# Side-chain replacements in a minibinder for a sigma factor

The target was a sigma-70 family RNA polymerase sigma factor from Pseudomonadota.

Target sequence: MPATSEAISDGEVTRLLSELREQPDTIDRILPLIYDDLREVARCQQARFGSSPTLQTTELVHEAFLKLRASSSQDIRNRLHLKRLTSLAIRQLIVDHARGKLAAKRGSGNAPVSLNEEIATDDPGRESTVLEVDEALSRLEAVNPRLAEVVIARFFGGMTADEIAEMLDISQRTVQRDWDRARAWLLVEMQAQ

Starting binder sequence: MKELIEEFAEELKDLGADDNELALFRFLFGDFIDIDDEESKRLFKPYAKLFKRWVKRKRRRRR

Backbone model:
């Protein structure tokens, strides 16, 4: 797995992404180079939201990759951009999974059951925390998209300040200031329930 | 700073915080270990108290 050599893989991934338009099978050469990045993102999410027995790191990686393949691959500019898009995909998967588990607990009826997991469900407070964070983030997105972008990259993408600075083309000092502002905003918003 | 973060994490556990709430606390506050700026370090306690209040409110709403 070449993903452990960041300097080499960053340039090579960017070059392969530029070739994707003319060579559609290039996507199969890109996946091995980014697989460890995707696994790292998925692991960070599971560590932050507590593992559900039904939502494995491997499943998150596969589902995120499928979402990326279905979107226009010509819009992916480099490895950091891919990591950001993966963060967004994983956020959606985790939120949808949390919503599905709450709906199953409250309103499961005679309707055909989804093929999704029917395994023992965690405390409703765990799913509630995921949804509260996502709701607060959605409100932040509406009023300050750049602050939300920093939180998403950091929280769902596991990106460092250096990576975020490069991705957004801003200074590390600005990333830290934006993070401080976003953290303060989230803490206050969570009080307003 | 590390000791202060762990003290608050233990207080949250005593209040009944679950694994997701503790993980969120560590996410929001973990970078304070690396902060050298005294002005920024002073923000830890007020923000941590807001987080603790949020955990307390969730306990009241659930039970």
């Amino acid at each position: 797995m070449p993903a452990t050599s960041e300097a080499i893989s960053d340039g090579e991934v960017t070059r392969l992404l530029s070739e994707l338009r003319e060579q559609p099978d290039t996507i199969d050469r890109i996946l091995p180079l980014i697989y460890d990045d995707l696994r790292e993102v998925a692991r960070c999410q599971q560590a932050r939201f507590g593992s559900s027995p039904t939502l494995q790191t491997t499943e998150l990686v596969h589902e995120a990759f499928l979402k990326l393949r279905a979107s226009s691959s010509q819009d992916i500019r480099n490895r950091l951009h891919l990591k950001r898009l993966t963060s967004l995909a994983i956020r959606q998967l985790i939120v949808d999974h949390a919503r599905g588990k709450l709906a199953a607990k409250r309103g499961s009826g005679n309707a055909p059951v989804s093929l999704n997991e029917e395994i023992a469900t965690d405390d409703p407070g765990r799913e509630s925390t995921v949804l509260e964070v996502d709701e607060a983030l959605s409100r932040l997105e509406a009023v300050n998209p750049r602050l939300a972008e920093v939180v998403i990259a950091r929280f769902f993408g596991g990106m460092t300040a250096d990576e975020i600075a490069e991705m957004l083309d801003i200074s590390q000092r600005t990333v830290q200031r934006d993070w401080d502002r976003a953290r303060a905003w989230l803490l206050v918003e969570m009080q307003a329930q | 700073m590390k000791e202060l973060i762990e003290e608050f994490a233990e207080e949250l556990k005593d209040l009944g915080a679950d694994d997701n709430e503790l993980a969120l606390f560590r996410f929001l506050f973990g970078d304070f270990i690396d902060i050298d700026d005294e002005e920024s370090k002073r923000l830890f306690k007020p923000y941590a108290k807001l987080f603790k209040r949020w955990v307390k409110r969730k306990r009241r709403r659930r039970r």

All structures and binding effects were computed rather than measured, and are best read as plausible estimates.

## Interface margins and helix 1

The first mutant was Asp18Asn/Trp54Leu. In the starting binder, loop residue Asp18 lay near the like-charged target Asp123, while Trp54 in helix 3 hydrogen-bonded to target Glu132 and packed against it and Met190. Predicted binding was greatly reduced. The mutant could not be placed reliably on the target; loss of the large indole was a plausible cause, although neither replacement was tested alone.

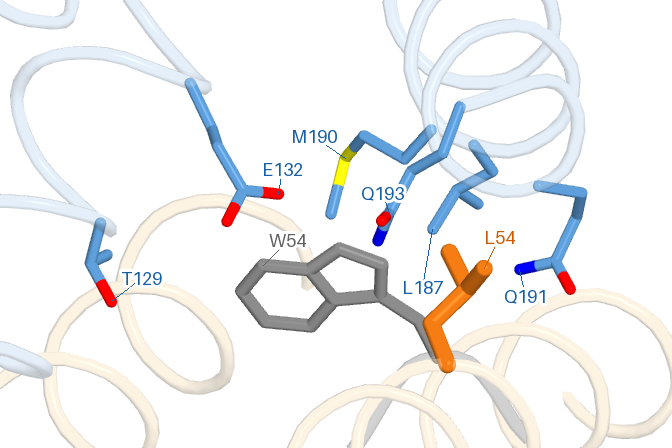
Trp54Leu overlaid on the earlier pose, with the old side chain gray, the new one orange and target residues, including Glu132 and Met190, blue. The close-ups each come from a single predicted structure, whose polar contacts are dashed; a bond that most other predictions lack is treated as absent in the text.

Ile5Val shortened a helix 1 residue with no consistent target contact. Predicted binding was essentially unchanged, and the starting design remained the current lead. Valine also stayed clear of the target, and the salt bridge from binder Lys58 to target Glu132 disappeared without evident cost.

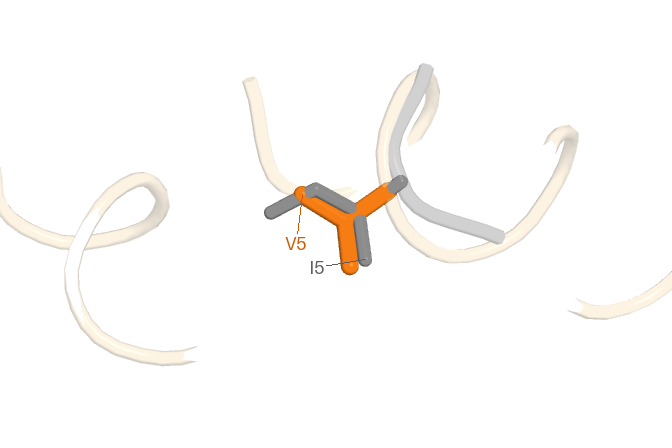
Ile5Val, with no target residue close enough to show.

Glu21Leu/Arg53Met replaced charged residues in helices 2 and 3 that grazed target Thr129 and Gln191, respectively. This mutant was predicted to bind worse. The new side chains remained peripheral, probably exposing hydrophobic surface, and hydrogen bonds from binder Asp31 and Trp54 to target Gln176 and Glu132 were lost.

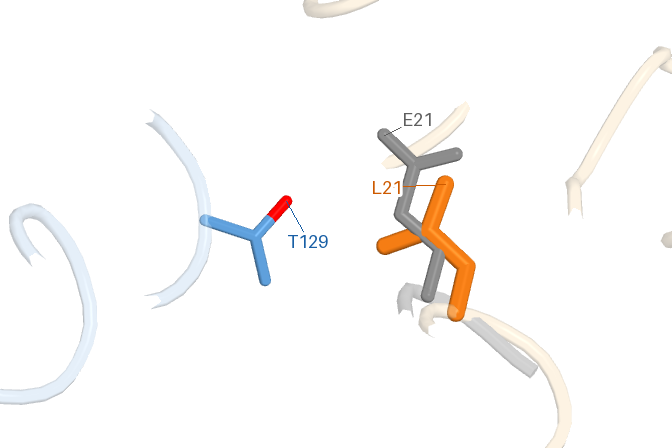
Glu21Leu beside target Thr129.

## The surface around target Thr129

Asn20Tyr/Ala23Ser altered helix 2. Asn20 had hydrogen-bonded to the target backbone at Phe49, Gly50 and Arg126 and touched Thr129, while Ala23 rested against target Arg48. The pair was predicted to boost binding and became the current lead. Tyr20 packed against target Arg48, Phe49, Arg126, Thr129 and Val130 and formed a backbone hydrogen bond with Arg48, which Ser23 also touched. Broader aromatic packing may have outweighed the lost asparagine bonds, but serine's share could not be separated.

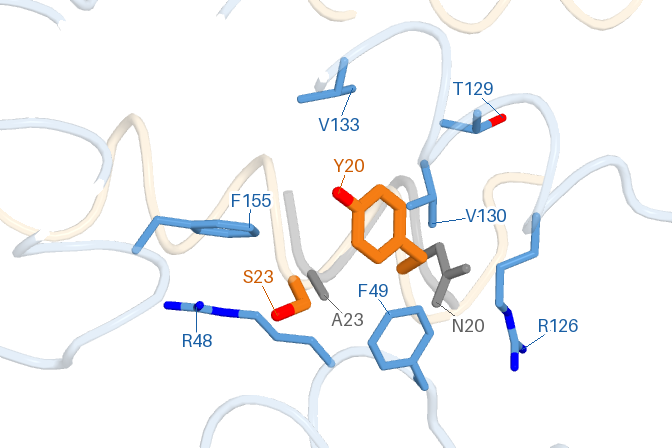
Asn20Tyr/Ala23Ser among target residues including Arg48, Phe49, Arg126 and Val130.

Lys58Gln replaced a helix 3 lysine that hydrogen-bonded to target Thr129 and formed a salt bridge with Glu132. Predicted binding improved, and the replacement joined the current lead. Gln58 kept the hydrogen bond, while binder Arg57 paired with target Glu132 and binder Arg62 reached the backbone of target Gly125. Removing a charge from this very basic stretch may have let the arginines settle more favorably.

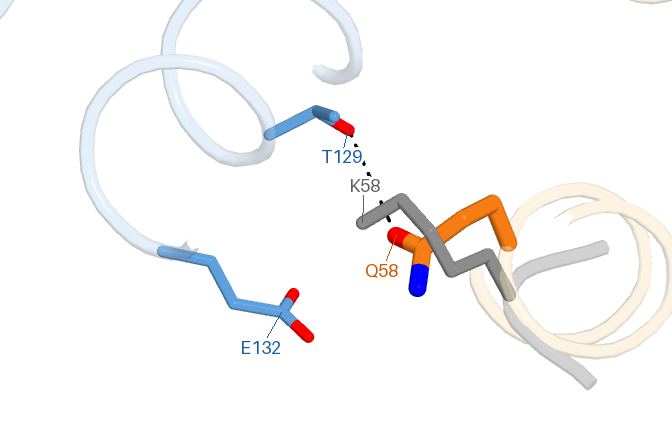
Lys58Gln with target Thr129 and Glu132.

## The target's C-terminal helix and Asp123 loop

Phe32Gln removed a helix 2 ring that lay against target Arg183. It was predicted to diminish binding. Gln32 instead hydrogen-bonded to target Gln176 and touched Trp179, while binder Asp31 traded its bonds to target Trp179 and Arg183 for a salt bridge with Arg154. The new polar contacts apparently did not compensate for those lost at Arg183.

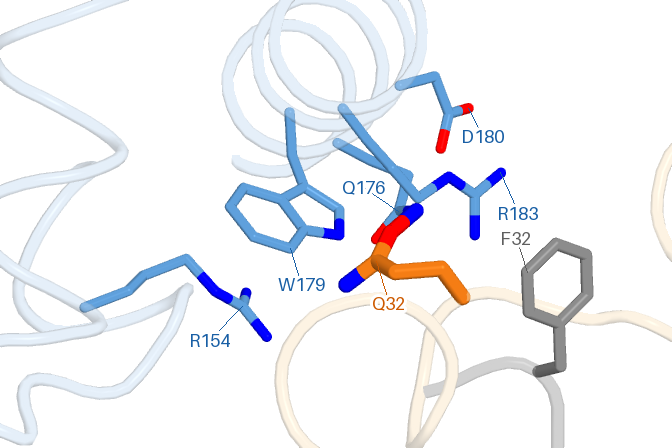
Phe32Gln near target Gln176, Trp179 and Arg183.

Phe51Pro/Arg62Ile changed helix 3, where Phe51 contacted target Leu187 and Met190, and Arg62 formed a salt bridge with target Asp123 and hydrogen bonds with Gly125 and Thr129. The mutant was predicted to bind far worse. No dependable complex emerged. Proline probably disrupted the helix, and losing the arginine's polar contacts may have contributed.

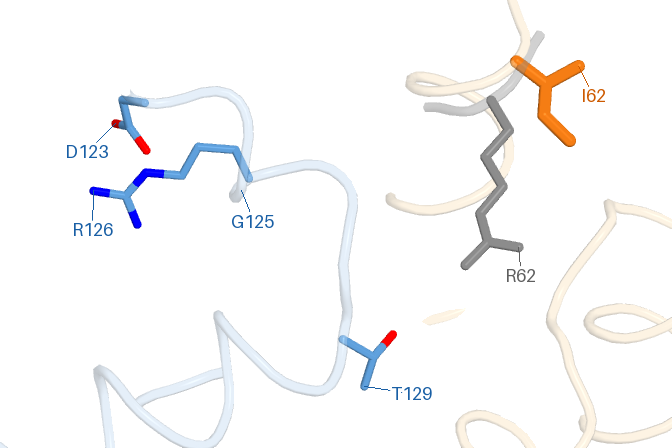
Arg62Ile beside target Asp123, Gly125, Arg126 and Thr129.

In Asp31Glu/Tyr47Leu, the original helix 2 aspartate bonded to target Trp179 and Arg183 near the like-charged Asp180, and the helix 3 tyrosine covered target Ala184 and Leu187. Predicted binding fell sharply. Glu31 nevertheless added bonds to target Arg154 and Gln176, and Leu47 kept the tyrosine's partners, although binder Phe51 lost target Met190. Poorer hydrophobic packing was possible, but the contacts did not explain so large a decline.

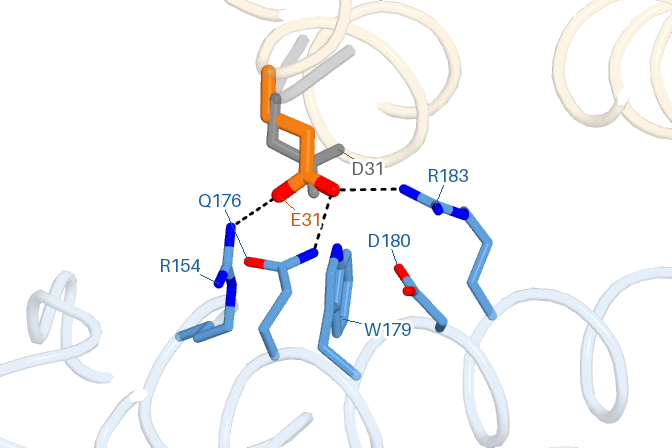
Asp31Glu among target Arg154, Gln176, Trp179, Asp180 and Arg183.

Leu43Glu put a charge at a helix 3 position without a regular target partner. Predicted binding stayed about the same, and the replacement was not kept. Glu43 only brushed target Arg183, presumably too loosely for their opposite charges to matter.

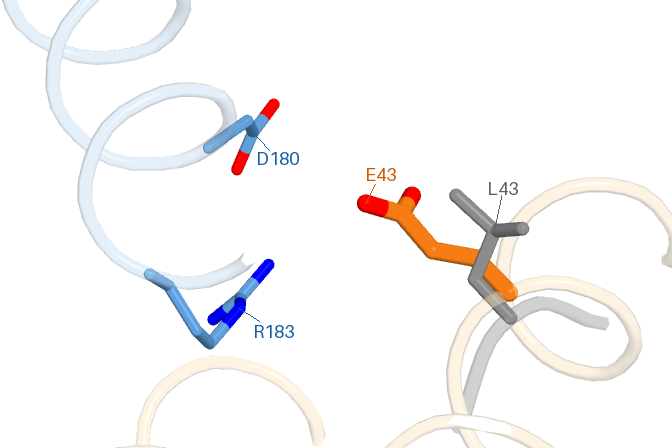
Leu43Glu near target Asp180 and Arg183.

Asp18Ser/Glu21Ala removed the acidic groups beside target Asp123 and Thr129. The pair was predicted to diminish binding. Both new residues made only glancing contact, binder Asp19 now approached target Asp123, and binder Arg62 lost its salt bridge and hydrogen bonds. Charge repulsion thus seemed to have shifted to a neighbor, at the expense of useful polar contacts.

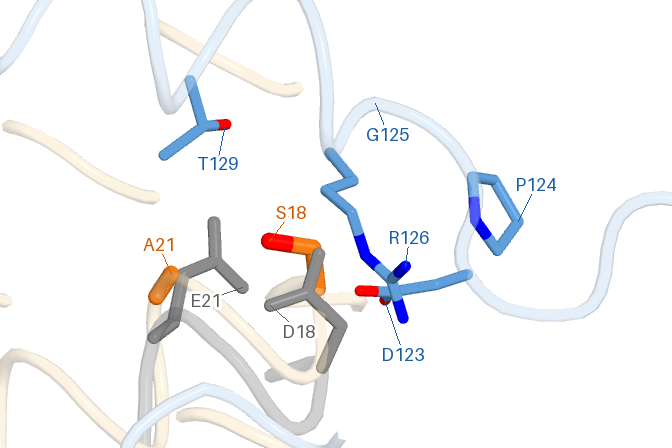
Asp18Ser/Glu21Ala beside target Asp123 through Arg126 and Thr129.

## The hydrophobic face and its rim

Tyr20Ala/Leu50Ala truncated the tyrosine lying against target Phe49, Arg126, Thr129 and Val130, and a helix 3 leucine whose backbone hydrogen-bonded to target Gln191. Predicted binding was much reduced. Ala20 no longer reached Val130, Ala50 touched Gln191 without the hydrogen bond, and binder Trp54 lost its bond to target Glu132. Reduced bulk at either site may have loosened the interface.

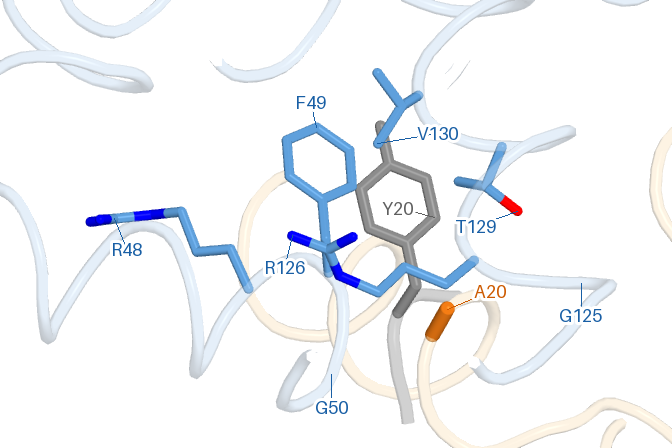
Tyr20Ala with target Phe49, Arg126, Thr129 and Val130.

Phe27Tyr/Leu28Ile altered helix 2, where Phe27 nestled among target Val151, Arg154, Phe155 and Trp179, and Leu28 met target Trp179 and Arg183. This mutant was predicted to bind far worse. Its position on the target was uncertain. A hydroxyl in a largely nonpolar pocket, a β-branched residue in the helix, or both could have spoiled the fit.

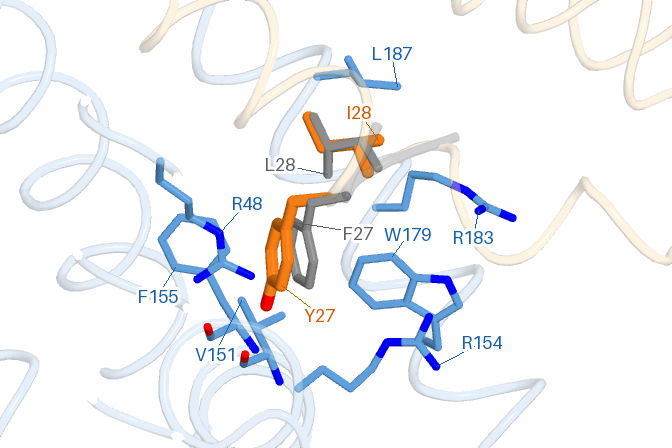
Phe27Tyr/Leu28Ile overlaid on the earlier pose, near target Val151, Phe155, Trp179 and Arg183.

Phe32Tyr added a hydroxyl to the ring resting on target Arg183. Predicted binding was effectively unchanged, so the current lead stood. Tyr32 preserved the contact that glutamine had lost, suggesting that the ring was the useful feature here.

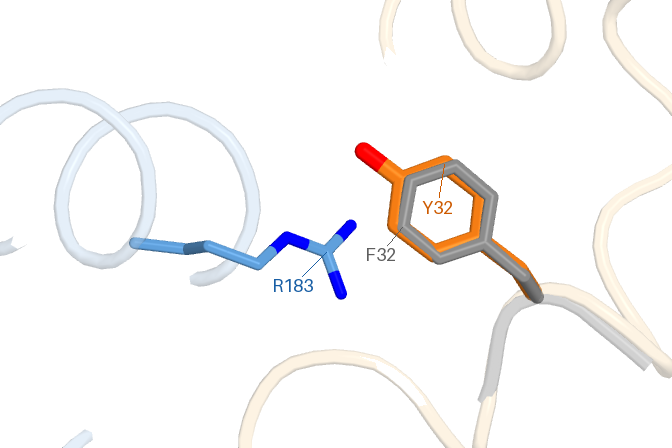
Phe32Tyr against target Arg183.

Phe27Arg/Arg57Ser replaced the pocket phenylalanine and a helix 3 arginine that linked target Glu132 to the backbone of Met190 and Gln191. A large reduction in binding was predicted. No reliable binding arrangement was found. Burying a positive charge beside target Arg154 was probably unfavorable, though removal of binder Arg57 could also have been responsible.

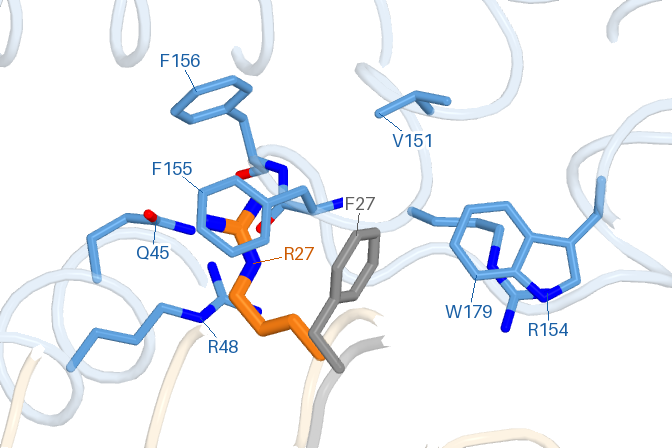
Phe27Arg overlaid on the earlier pose, among target Val151, Arg154, Phe155 and Trp179.

Phe51Tyr modified the ring contacting target Leu187 and Met190. On its own, it was predicted to diminish binding severely. Tyr51 kept Leu187 but lost Met190, and binder Tyr20 parted from target Phe49. This nonpolar site apparently could not accommodate a hydroxyl, unlike binder position 32.

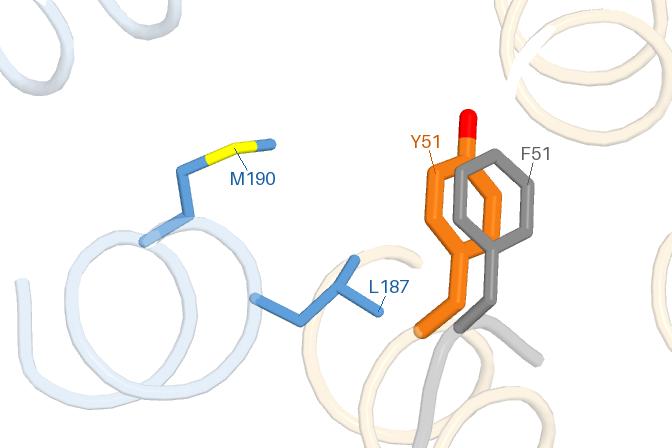
Phe51Tyr with target Leu187 and Met190.

Arg53Lys exchanged a residue that, in the current lead, hydrogen-bonded to target Gln191. The mutant was predicted to bind about as well and was not carried forward. Lys53 merely skimmed Gln191, suggesting that the hydrogen bond contributed little.

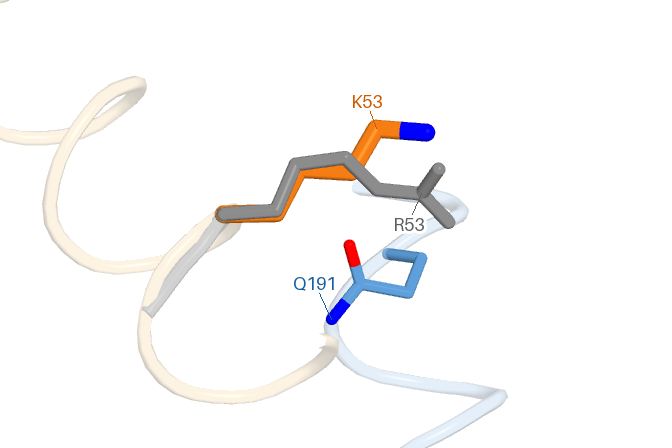
Arg53Lys beside target Gln191.

Tyr47Phe/Arg57Glu removed the hydroxyl from the ring over target Ala184 and Leu187, and reversed the charge facing target Glu132. Predicted binding dropped steeply. Phe47 retained both partners, whereas Glu57 made no lasting target contact. Loss of the arginine's bonds and repulsion from Glu132 seemed the likelier explanation, although the replacements were not separated.

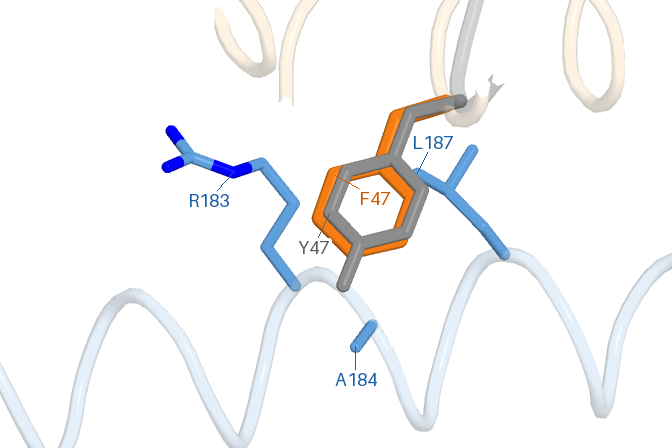
Tyr47Phe near target Arg183, Ala184 and Leu187.

## The interface as a whole

The best design was Asn20Tyr/Ala23Ser/Lys58Gln, which was predicted to bind far better than the starting binder and had a confidently modelled interface.

Final binder sequence: MKELIEEFAEELKDLGADDYELSLFRFLFGDFIDIDDEESKRLFKPYAKLFKRWVKRQRRRRR

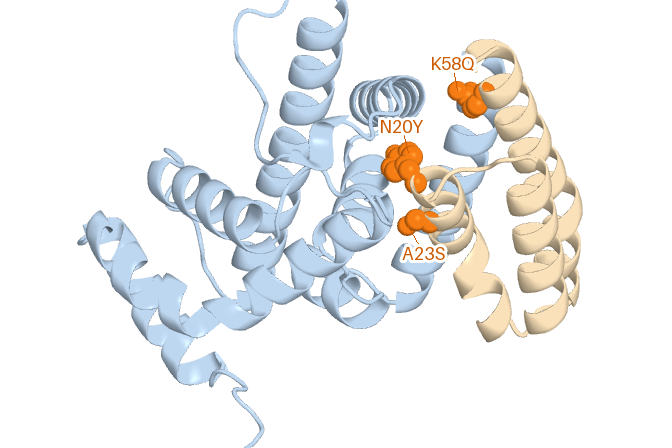
The final complex, with the target pale blue, the binder pale orange and the Asn20Tyr/Ala23Ser/Lys58Gln side chains as orange spheres.

The predictions favored a closely fitted hydrophobic face spanning binder helices 2 and 3. Phe27 and Leu28 met the surface around target Trp179, while Tyr47, Phe51 and Trp54 covered target Ala184, Leu187 and Met190. At the edges, they favored binder Tyr20 together with Ser23 near target Arg48 and Phe49, and either phenylalanine or tyrosine at binder position 32 against target Arg183. Along the polar rim, they favored neutral Gln58 facing target Thr129, with binder Arg57 and Arg62 paired to target Glu132 and Asp123.

The clearest things to avoid, each predicted to weaken binding on its own, were a hydroxyl on binder Phe51 and glutamine in place of the ring at position 32. Paired replacements argued less directly against polar groups at binder position 27, smaller side chains at 20, 47 and 54, loss of the positive charge at 57, and proline in helix 3. Added polar contacts did not reliably improve predicted binding when aromatic packing was given up alongside them.